The target is a bacterial protein containing an HxlR-type helix-turn-helix domain.

Target sequence: MKKRNLSSCPVEITLELIGNKWKVLILRDLIEGTKRFGELRKSIGSVTQKVLTQNLRSMEEDGLLERKVFAEVPPRVEYTLTNTGYSLKKILDSMFIWGEEYKKNNY

The starting design was a helical minibinder of 93 residues: MKEEIAELFKKLYERGLEEYIPQLVDFFNEFFYGEGELHKLYKKLRKRYSKEELQKILMRFFNFLADNPEKLRSIEDEKEFFEAFKDFLREVL

Co-folded model of the target and the binder:
Amino acid sequence: MKKRNLSSCPVEITLELIGNKWKVLILRDLIEGTKRFGELRKSIGSVTQKVLTQNLRSMEEDGLLERKVFAEVPPRVEYTLTNTGYSLKKILDSMFIWGEEYKKNNY
Amino acid sequence: MKEEIAELFKKLYERGLEEYIPQLVDFFNEFFYGEGELHKLYKKLRKRYSKEELQKILMRFFNFLADNPEKLRSIEDEKEFFEAFKDFLREVL
Repeated sequence: MKKRNLSSCPVEITLELIGNKWKVLILRDLIEGTKRFGELRKSIGSVTQKVLTQNLRSMEEDGLLERKVFAEVPPRVEYTLTNTGYSLKKILDSMFIWGEEYKKNNY
Repeated sequence: MKEEIAELFKKLYERGLEEYIPQLVDFFNEFFYGEGELHKLYKKLRKRYSKEELQKILMRFFNFLADNPEKLRSIEDEKEFFEAFKDFLREVL
């Protein structure tokens, strides 16, 4: 990805962090609390395991969520938003409200 | 079995494959406790094998993938994962 210079628009910064539908849907689910990989996959539905893994890794690297791996029987992997990740809730709430109104008016 | 899972995860971390741990864990849980086609295969295999034997076979499969990173990286989705497991079973059973 081409790096922008220091004069980046703040909206563009936000898009760099969550500017694809998979990241927004991951955030939507994790606002509700800690989730397992399988729960996210089933909730999003249309995403492949590989694409989900890539987006979760990117968000972890950007500090939006934490991954916890438990080597127990059965094993589990959990994802939880960081404070930074949770602070994006205001944006998701606005997107939700707008999307619901759009759906109602166009269906 | 806990020790075997921990050793697998350690190997994956050492080899830069830790990004695949969520997919392997999901596969484990879908096989033993899921509701789909992978779990139907588990039920069929349980007619001949104990749960403990199937846990060991699945761990052998995961270790095979960890030892063959190109094969692991080539798997795009759940269907391909399932087919790879079935192929593995044909070779070892």

The site on the target has two parts. Its helices present F37, the polar Q49 and T53, and the positively charged R41, K42, K50 and R57. Beside them, two strands and their connecting loop offer R67 and a largely nonpolar surface of V69, A71, V73, P74, P75 and V77. The binder met this site mainly through its second helix.

Every structure and binding outcome here comes from computation rather than experiment.

## Variant 1: position 18

The first swap was E to D at position 18, in the binder's second helix, where the backbone hydrogen-bonded to target R67. So here's the deal with this variant: it was predicted to bind better. The aspartate kept that bond and added salt bridges to target R57 and R67, probably because the shorter side chain held its charge nearer the arginines. This became the working design, the base for further swaps.

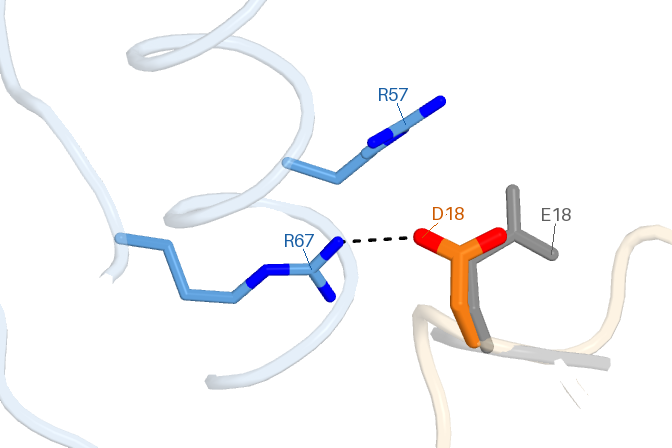
E to D at position 18, with the old side chain gray, the new one orange, and target R57 and R67 blue. Throughout, dashed lines are the polar contacts of just the one model drawn; the text goes by what most predictions agree on, which may be fewer bonds.

## Variant 2: positions 6, 9 and 26

Next came A to P at position 6, F to Y at position 9 and D to I at position 26. In the first helix, binder A6 grazed target A71, and F9 lay against V69, A71 and P75. Binder D26 touched target F37 and paired with R41. The swaps were evaluated together, and the computed call was strongly unfavorable.

The proline met target A71, the tyrosine left P75 and bonded to the F70 backbone, and the isoleucine kept only F37. A proline straining the helix and a lost salt bridge are both plausible causes.

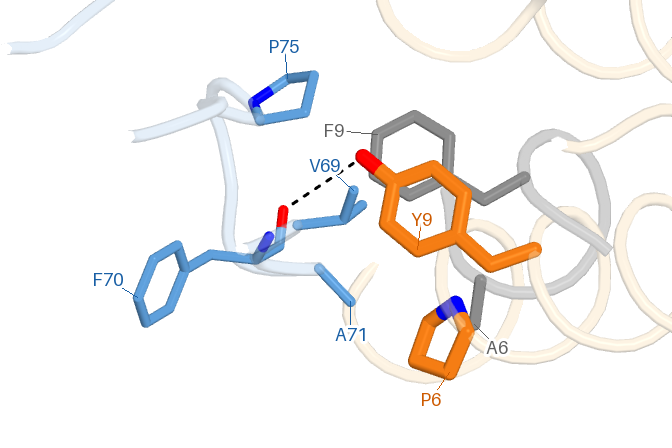
F to Y at position 9 and A to P at position 6, with target V69, F70, A71 and P75.

## Variant 3: position 39

H to R at position 39 changed a third-helix residue with no lasting target contact. With this swap built in, the target was predicted to find the binder an essentially unchanged partner. The arginine found nothing to hold either.

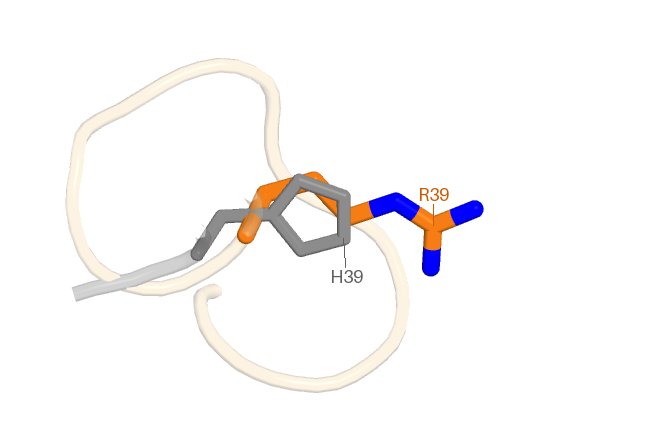
H to R at position 39, with no target residue nearby.

## Variant 4: position 22

P to Y at position 22 replaced a second-helix proline nestled against target F37 and V77. The modelled interface afterward was far less stable. The tyrosine kept F37, left V77 and reached target Q49 and T53, hydrogen-bonding to the latter. Binder Q23 and D26 lost hold of target F37, suggesting that the large ring displaced its neighbors.

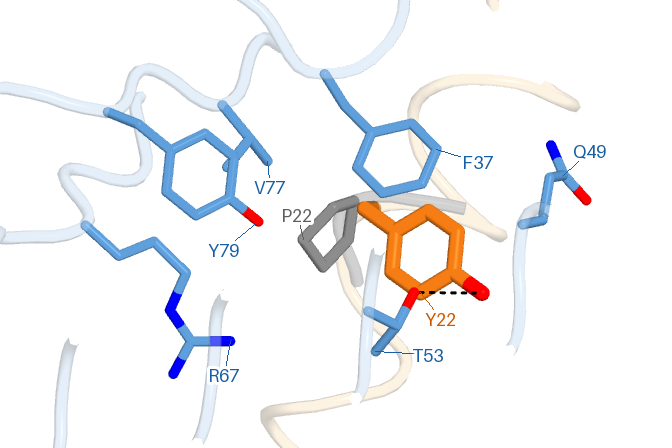
P to Y at position 22, with target F37, Q49, T53 and V77.

## Variant 5: positions 19, 25 and 26

This variant combined E to D at position 19, V to S at position 25 and D to E at position 26. Binder E19 touched target T53, V25 covered P75, R76 and V77, and D26 met F37 and R41. Together, the swaps had little effect on predicted binding.

The new aspartate paired with target R57 and R67, but the serine kept only P75, and the glutamate traded R41 for Q49. Gains and losses may have cancelled.

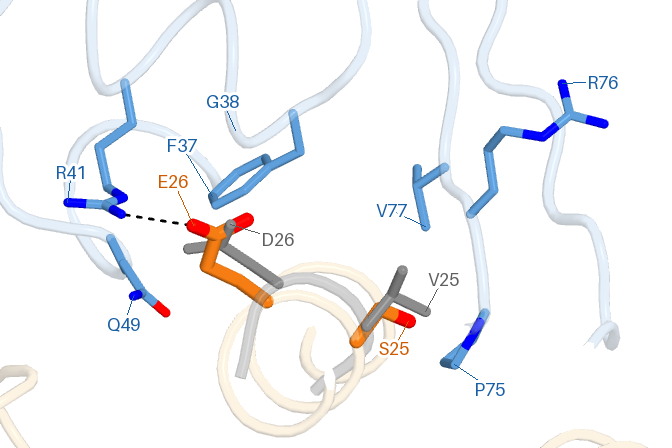
D to E at position 26 and V to S at position 25, with target F37, R41, Q49, P75 and V77.

## Variant 6: positions 26, 29 and 30

Here the swaps were D to N at position 26, N to Y at position 29 and E to F at position 30. Binder D26 and E30 paired with target R41, E30 also with K42, and binder N29 bonded to the target's P75 backbone. So here's the deal: predicted binding was worse.

The asparagine at position 26 still touched target F37, but neither new ring found a steady partner. Removing two acids facing a positive patch probably contributed.

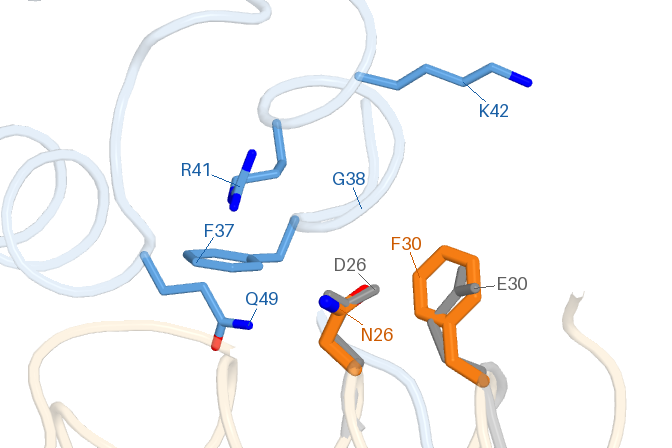
D to N at position 26 and E to F at position 30, with target F37, R41 and K42.

## Variant 7: position 76

E to N at position 76 altered a binder loop residue that held target K50 through a salt bridge and a backbone hydrogen bond. The computed call on binding was neutral. The asparagine stayed against K50 and hydrogen-bonded to it, so the charge seemed dispensable.

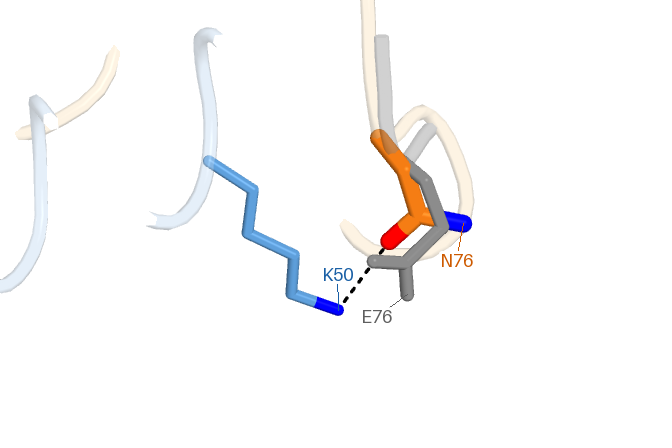
E to N at position 76, with target K50.

## Variant 8: positions 22, 23 and 28

Then came P to M at position 22, Q to F at position 23 and F to Y at position 28. The proline had touched target F37 and V77, the glutamine F37, Q49 and T53, and the phenylalanine P74 and P75. The target was predicted to find this a much looser partner.

The methionine kept the proline's contacts and added target T53 and R67, while the tyrosine stayed on P74 and P75. Binder F23 lacked the glutamine's contact with target F37 and its hydrogen bond to T53. Those losses, or crowding at position 22, could be responsible.

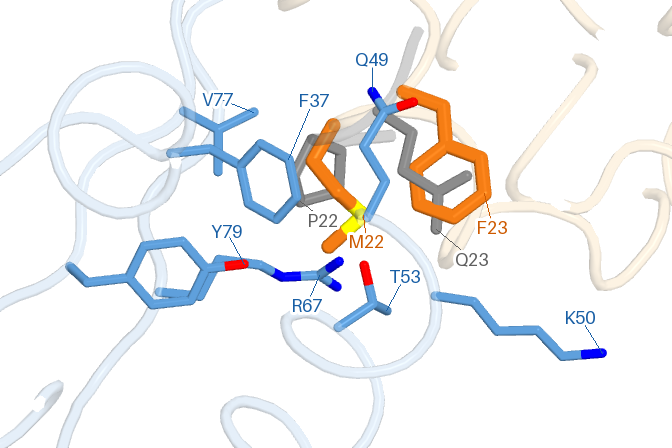
P to M at position 22 and Q to F at position 23, with target F37, Q49, T53, R67 and V77.

## Variant 9: position 21

I to M at position 21 changed a second-helix residue resting on target V69. The modelled interface was less stable. Methionine touched V69 too, so the contacts don't explain it; perhaps the stiffer, branched isoleucine fitted more snugly.

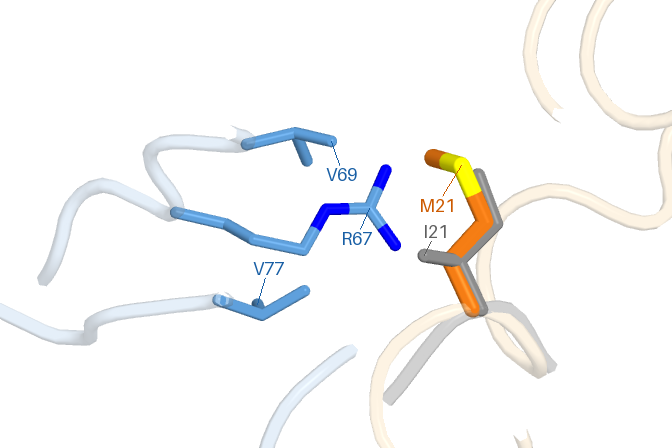
I to M at position 21, with target R67, V69 and V77.

## Variant 10: positions 19, 28 and 73

This variant joined E to D at position 19, F to W at position 28 and R to K at position 73. The glutamate touched target T53, the phenylalanine lay on P74 and P75, and the arginine, in the fifth helix, bonded through its backbone to K50. The combination improved predicted binding.

Binder D19 formed salt bridges with target R57 and R67, while the tryptophan and lysine kept their predecessors' partners. The charge pairing is a tempting explanation, though a broader ring against the prolines may also have helped. All three swaps entered the working design.

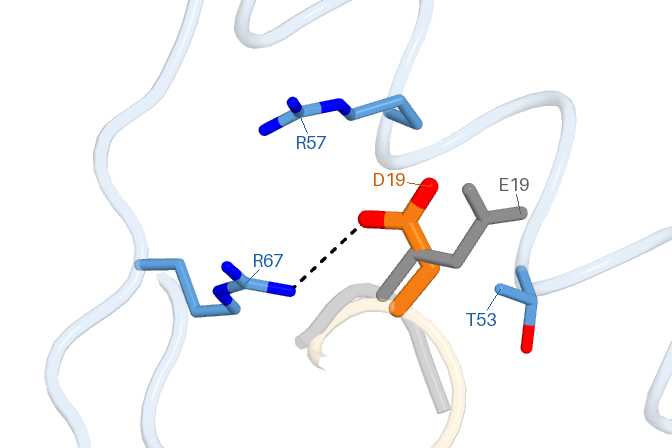
E to D at position 19, with target T53, R57 and R67.

## Variant 11: position 22

P to F at position 22 again replaced the proline against target F37 and V77. Here's the deal with this one: it was predicted to bind far worse. Like tyrosine, the ring left V77 for target Q49 and T53, and binder Q23 lost its hold on target F37 and T53. That points to bulk, rather than tyrosine's hydroxyl, as the shared problem.

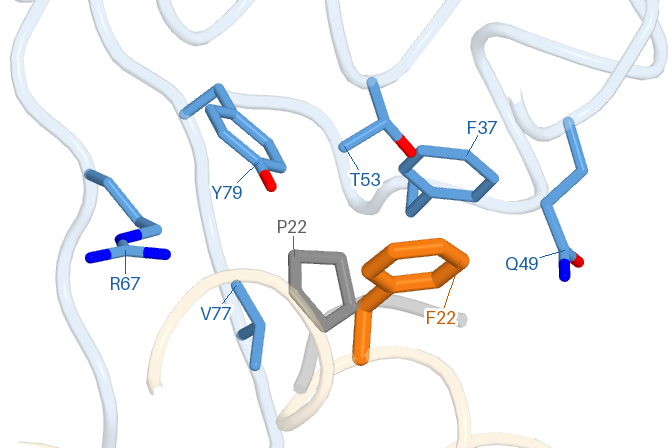
P to F at position 22, with target F37, Q49, T53 and V77.

## Variant 12: position 81

F to W at position 81 enlarged a sixth-helix residue that only brushed target Q49. It was evaluated for binding, and the computed call was favorable.

Tryptophan, too, only brushed Q49. Elsewhere, binder D18 regained a salt bridge to target R57 and binder E78 made a backbone bond to Q49, while binder N29 and K73 lost hydrogen bonds to the target. Direct contacts don't explain the gain, which may reflect a small shift in how the binder sat. The working design took on this swap.

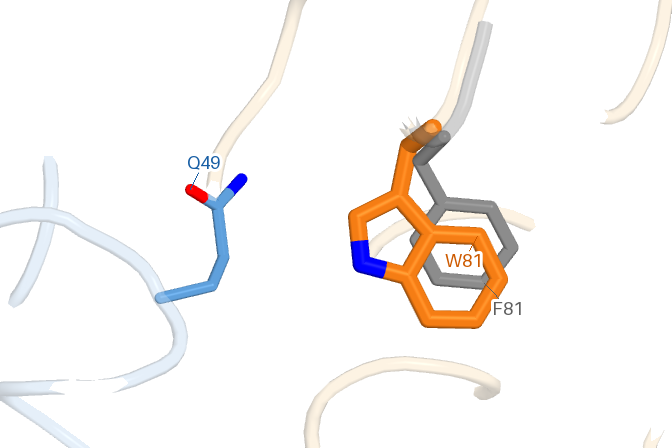
F to W at position 81, with target Q49.

## Variant 13: position 35

E to D at position 35 shortened a binder loop residue that made no persistent contact. The target was expected to find this much the same partner. The aspartate likewise stayed out of the interface.

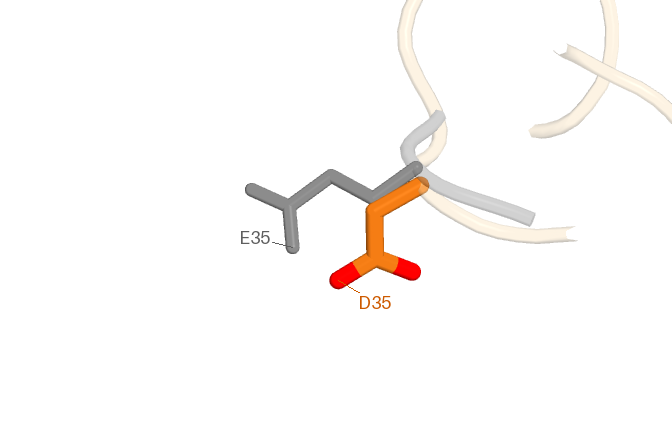
E to D at position 35, with no target residue nearby.

## Variant 14: positions 19, 23 and 26

Next were D to E at position 19, Q to K at position 23 and D to Q at position 26. Binder D19 paired with target R57 and R67, Q23 hydrogen-bonded to T53, and D26 paired with R41. The resulting interface was modelled as far less stable.

Those polar links all vanished, leaving the new residues merely touching target R57, Q49 and F37, respectively. Adding a lysine while removing an acid probably suited this positive surface poorly.

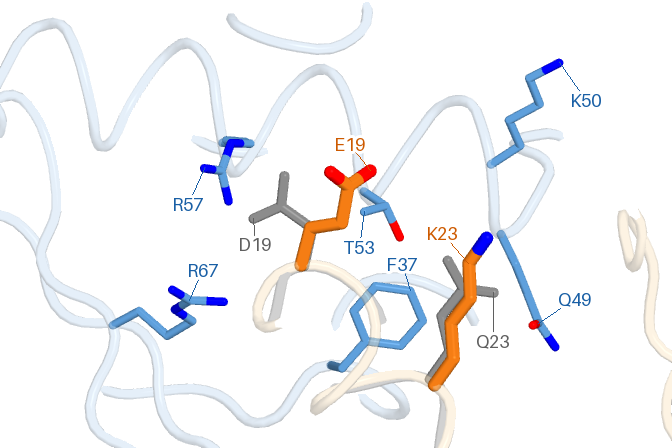
D to E at position 19 and Q to K at position 23, with target Q49, T53, R57 and R67.

## Variant 15: positions 9, 26 and 28

This set was F to Y at position 9, D to F at position 26 and W to Y at position 28. Binder F9 covered target V69, A71 and P75, D26 met F37 and R41, and W28 lay on P74 and P75. The swaps weakened predicted binding.

Binder Y9 again traded target P75 for F70, F26 spread over target F37, G38 and Q49, and Y28 stayed on the prolines. Target R41 lost its salt bridges to binder positions 26 and 30, but no single swap can be blamed.

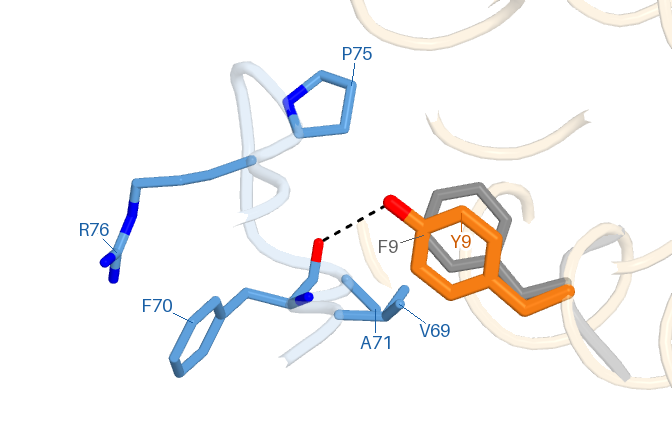
F to Y at position 9, with target V69, F70, A71 and P75.

## Variant 16: position 13

Y to D at position 13 removed a first-helix ring that skimmed target R67 and V69. So here's the deal: predicted binding was about the same. The aspartate made no lasting contact, suggesting that an acid needs precise placement to benefit from R67.

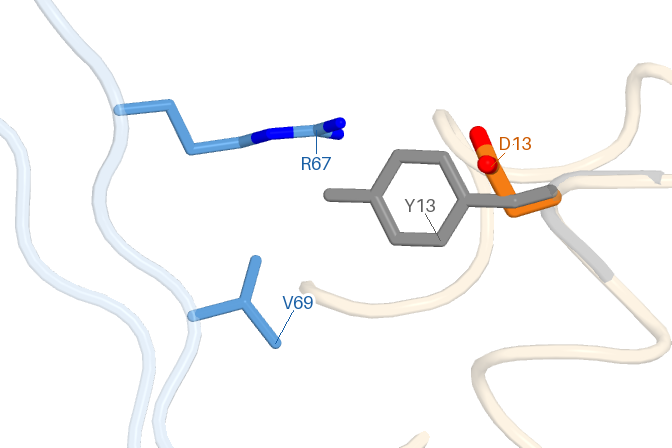
Y to D at position 13, with target R67 and V69.

## Variant 17: position 9

F to A at position 9 took away the ring lying on target V69, A71 and P75. The computed call on binding was unfavorable. Alanine held none of them, and binder W28 and D18 lost links to target P74 and R57, respectively. The ring probably both covered this nonpolar patch and steadied the surrounding interface.

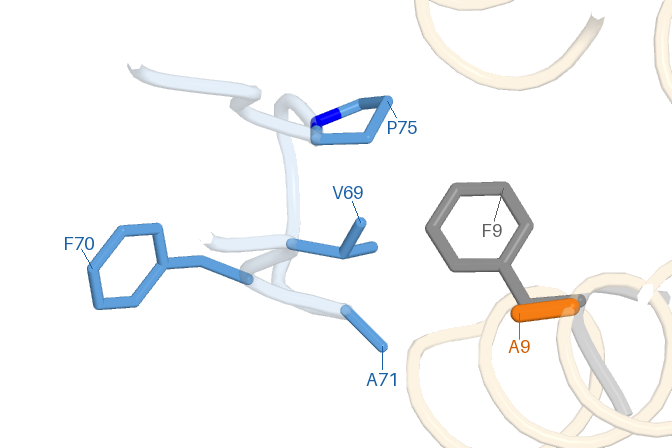
F to A at position 9, with target V69, A71 and P75.

## Variant 18: positions 19, 26 and 28

Here D to Q at position 19 came with D to Y at position 26 and W to F at position 28. Binder D19 paired with target R57 and R67, D26 paired with R41, and W28 covered P74 and P75. The target was predicted to find this an about equally tight partner.

The glutamine touched target T53 and R57, the tyrosine covered F37, G38 and Q49, and the phenylalanine kept the prolines. Salt bridges disappeared, but broader packing and restored hydrogen bonds from binder N29 and K73 may have compensated.

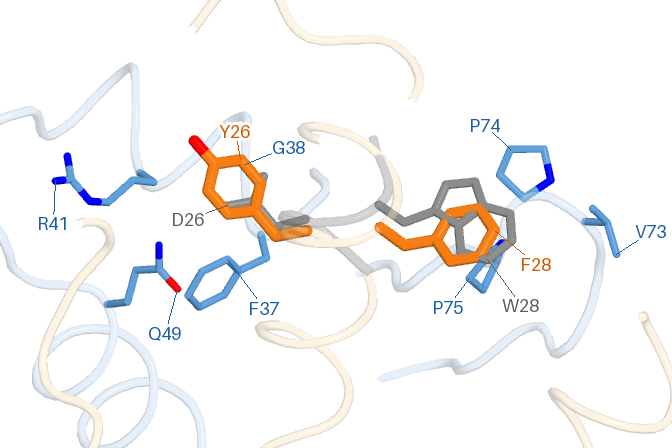
D to Y at position 26 and W to F at position 28, with target F37, G38, Q49, P74 and P75.

## Variant 19: position 78

E to F at position 78 replaced a sixth-helix acid that paired with target R41 and made a backbone bond to Q49. The swap had no appreciable effect on predicted binding. The phenylalanine kept that bond and leaned on Q49, which also gained a hydrogen bond with binder D26, perhaps offsetting the lost salt bridge.

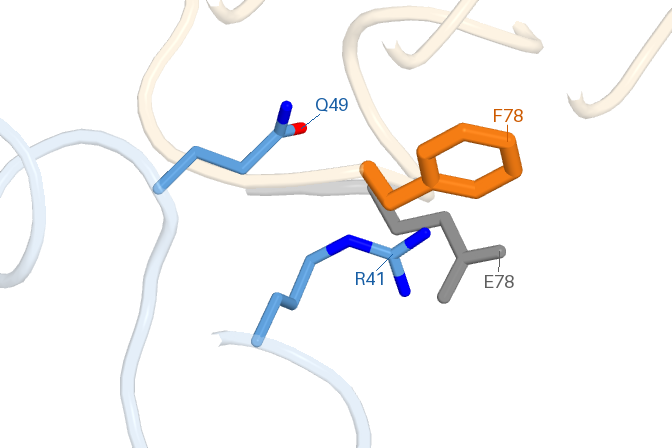
E to F at position 78, with target R41 and Q49.

## The design and its target

The best design was variant 12, predicted to bind far better than the start. It carried E to D at positions 18 and 19, F to W at positions 28 and 81, and R to K at position 73.

Final sequence: MKEEIAELFKKLYERGLDDYIPQLVDFWNEFFYGEGELHKLYKKLRKRYSKEELQKILMRFFNFLADNPEKLKSIEDEKEWFEAFKDFLREVL

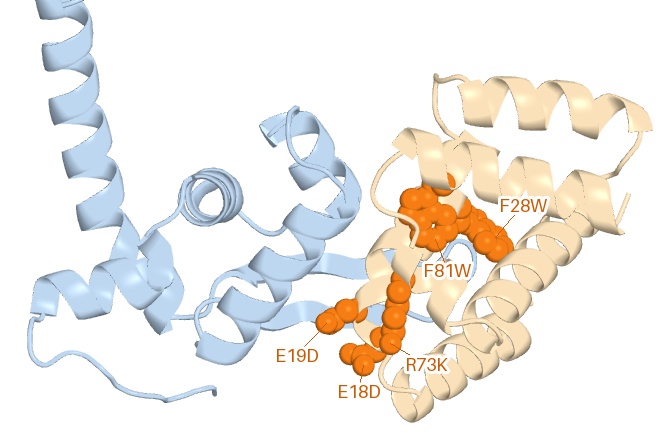
The final complex, with the target pale blue, the binder pale orange, and side chains that differ from the start as orange spheres.

So what does this target want? Against its nonpolar surfaces, the predictions favored phenylalanine over alanine at binder position 9, isoleucine over methionine at 21, and compact proline at 22. An aromatic ring at 28 consistently covered target P74 and P75. Tryptophan at 81 also helped, apparently indirectly.

Against its charged and polar surfaces, they favored aspartate at binder position 18, and probably 19, facing target R57 and R67. The best design also kept glutamine at 23 for target T53 and acids at 26 and 30 for the R41 and K42 patch, though none of these three was changed alone, and their salt bridges could sometimes be traded for other contacts. Charge at 76 or 78 was dispensable.

Above all, the predictions favored avoiding bulky rings at binder position 22, keeping the ring at 9, and never stripping the second helix of its polar contacts without supplying something in their place.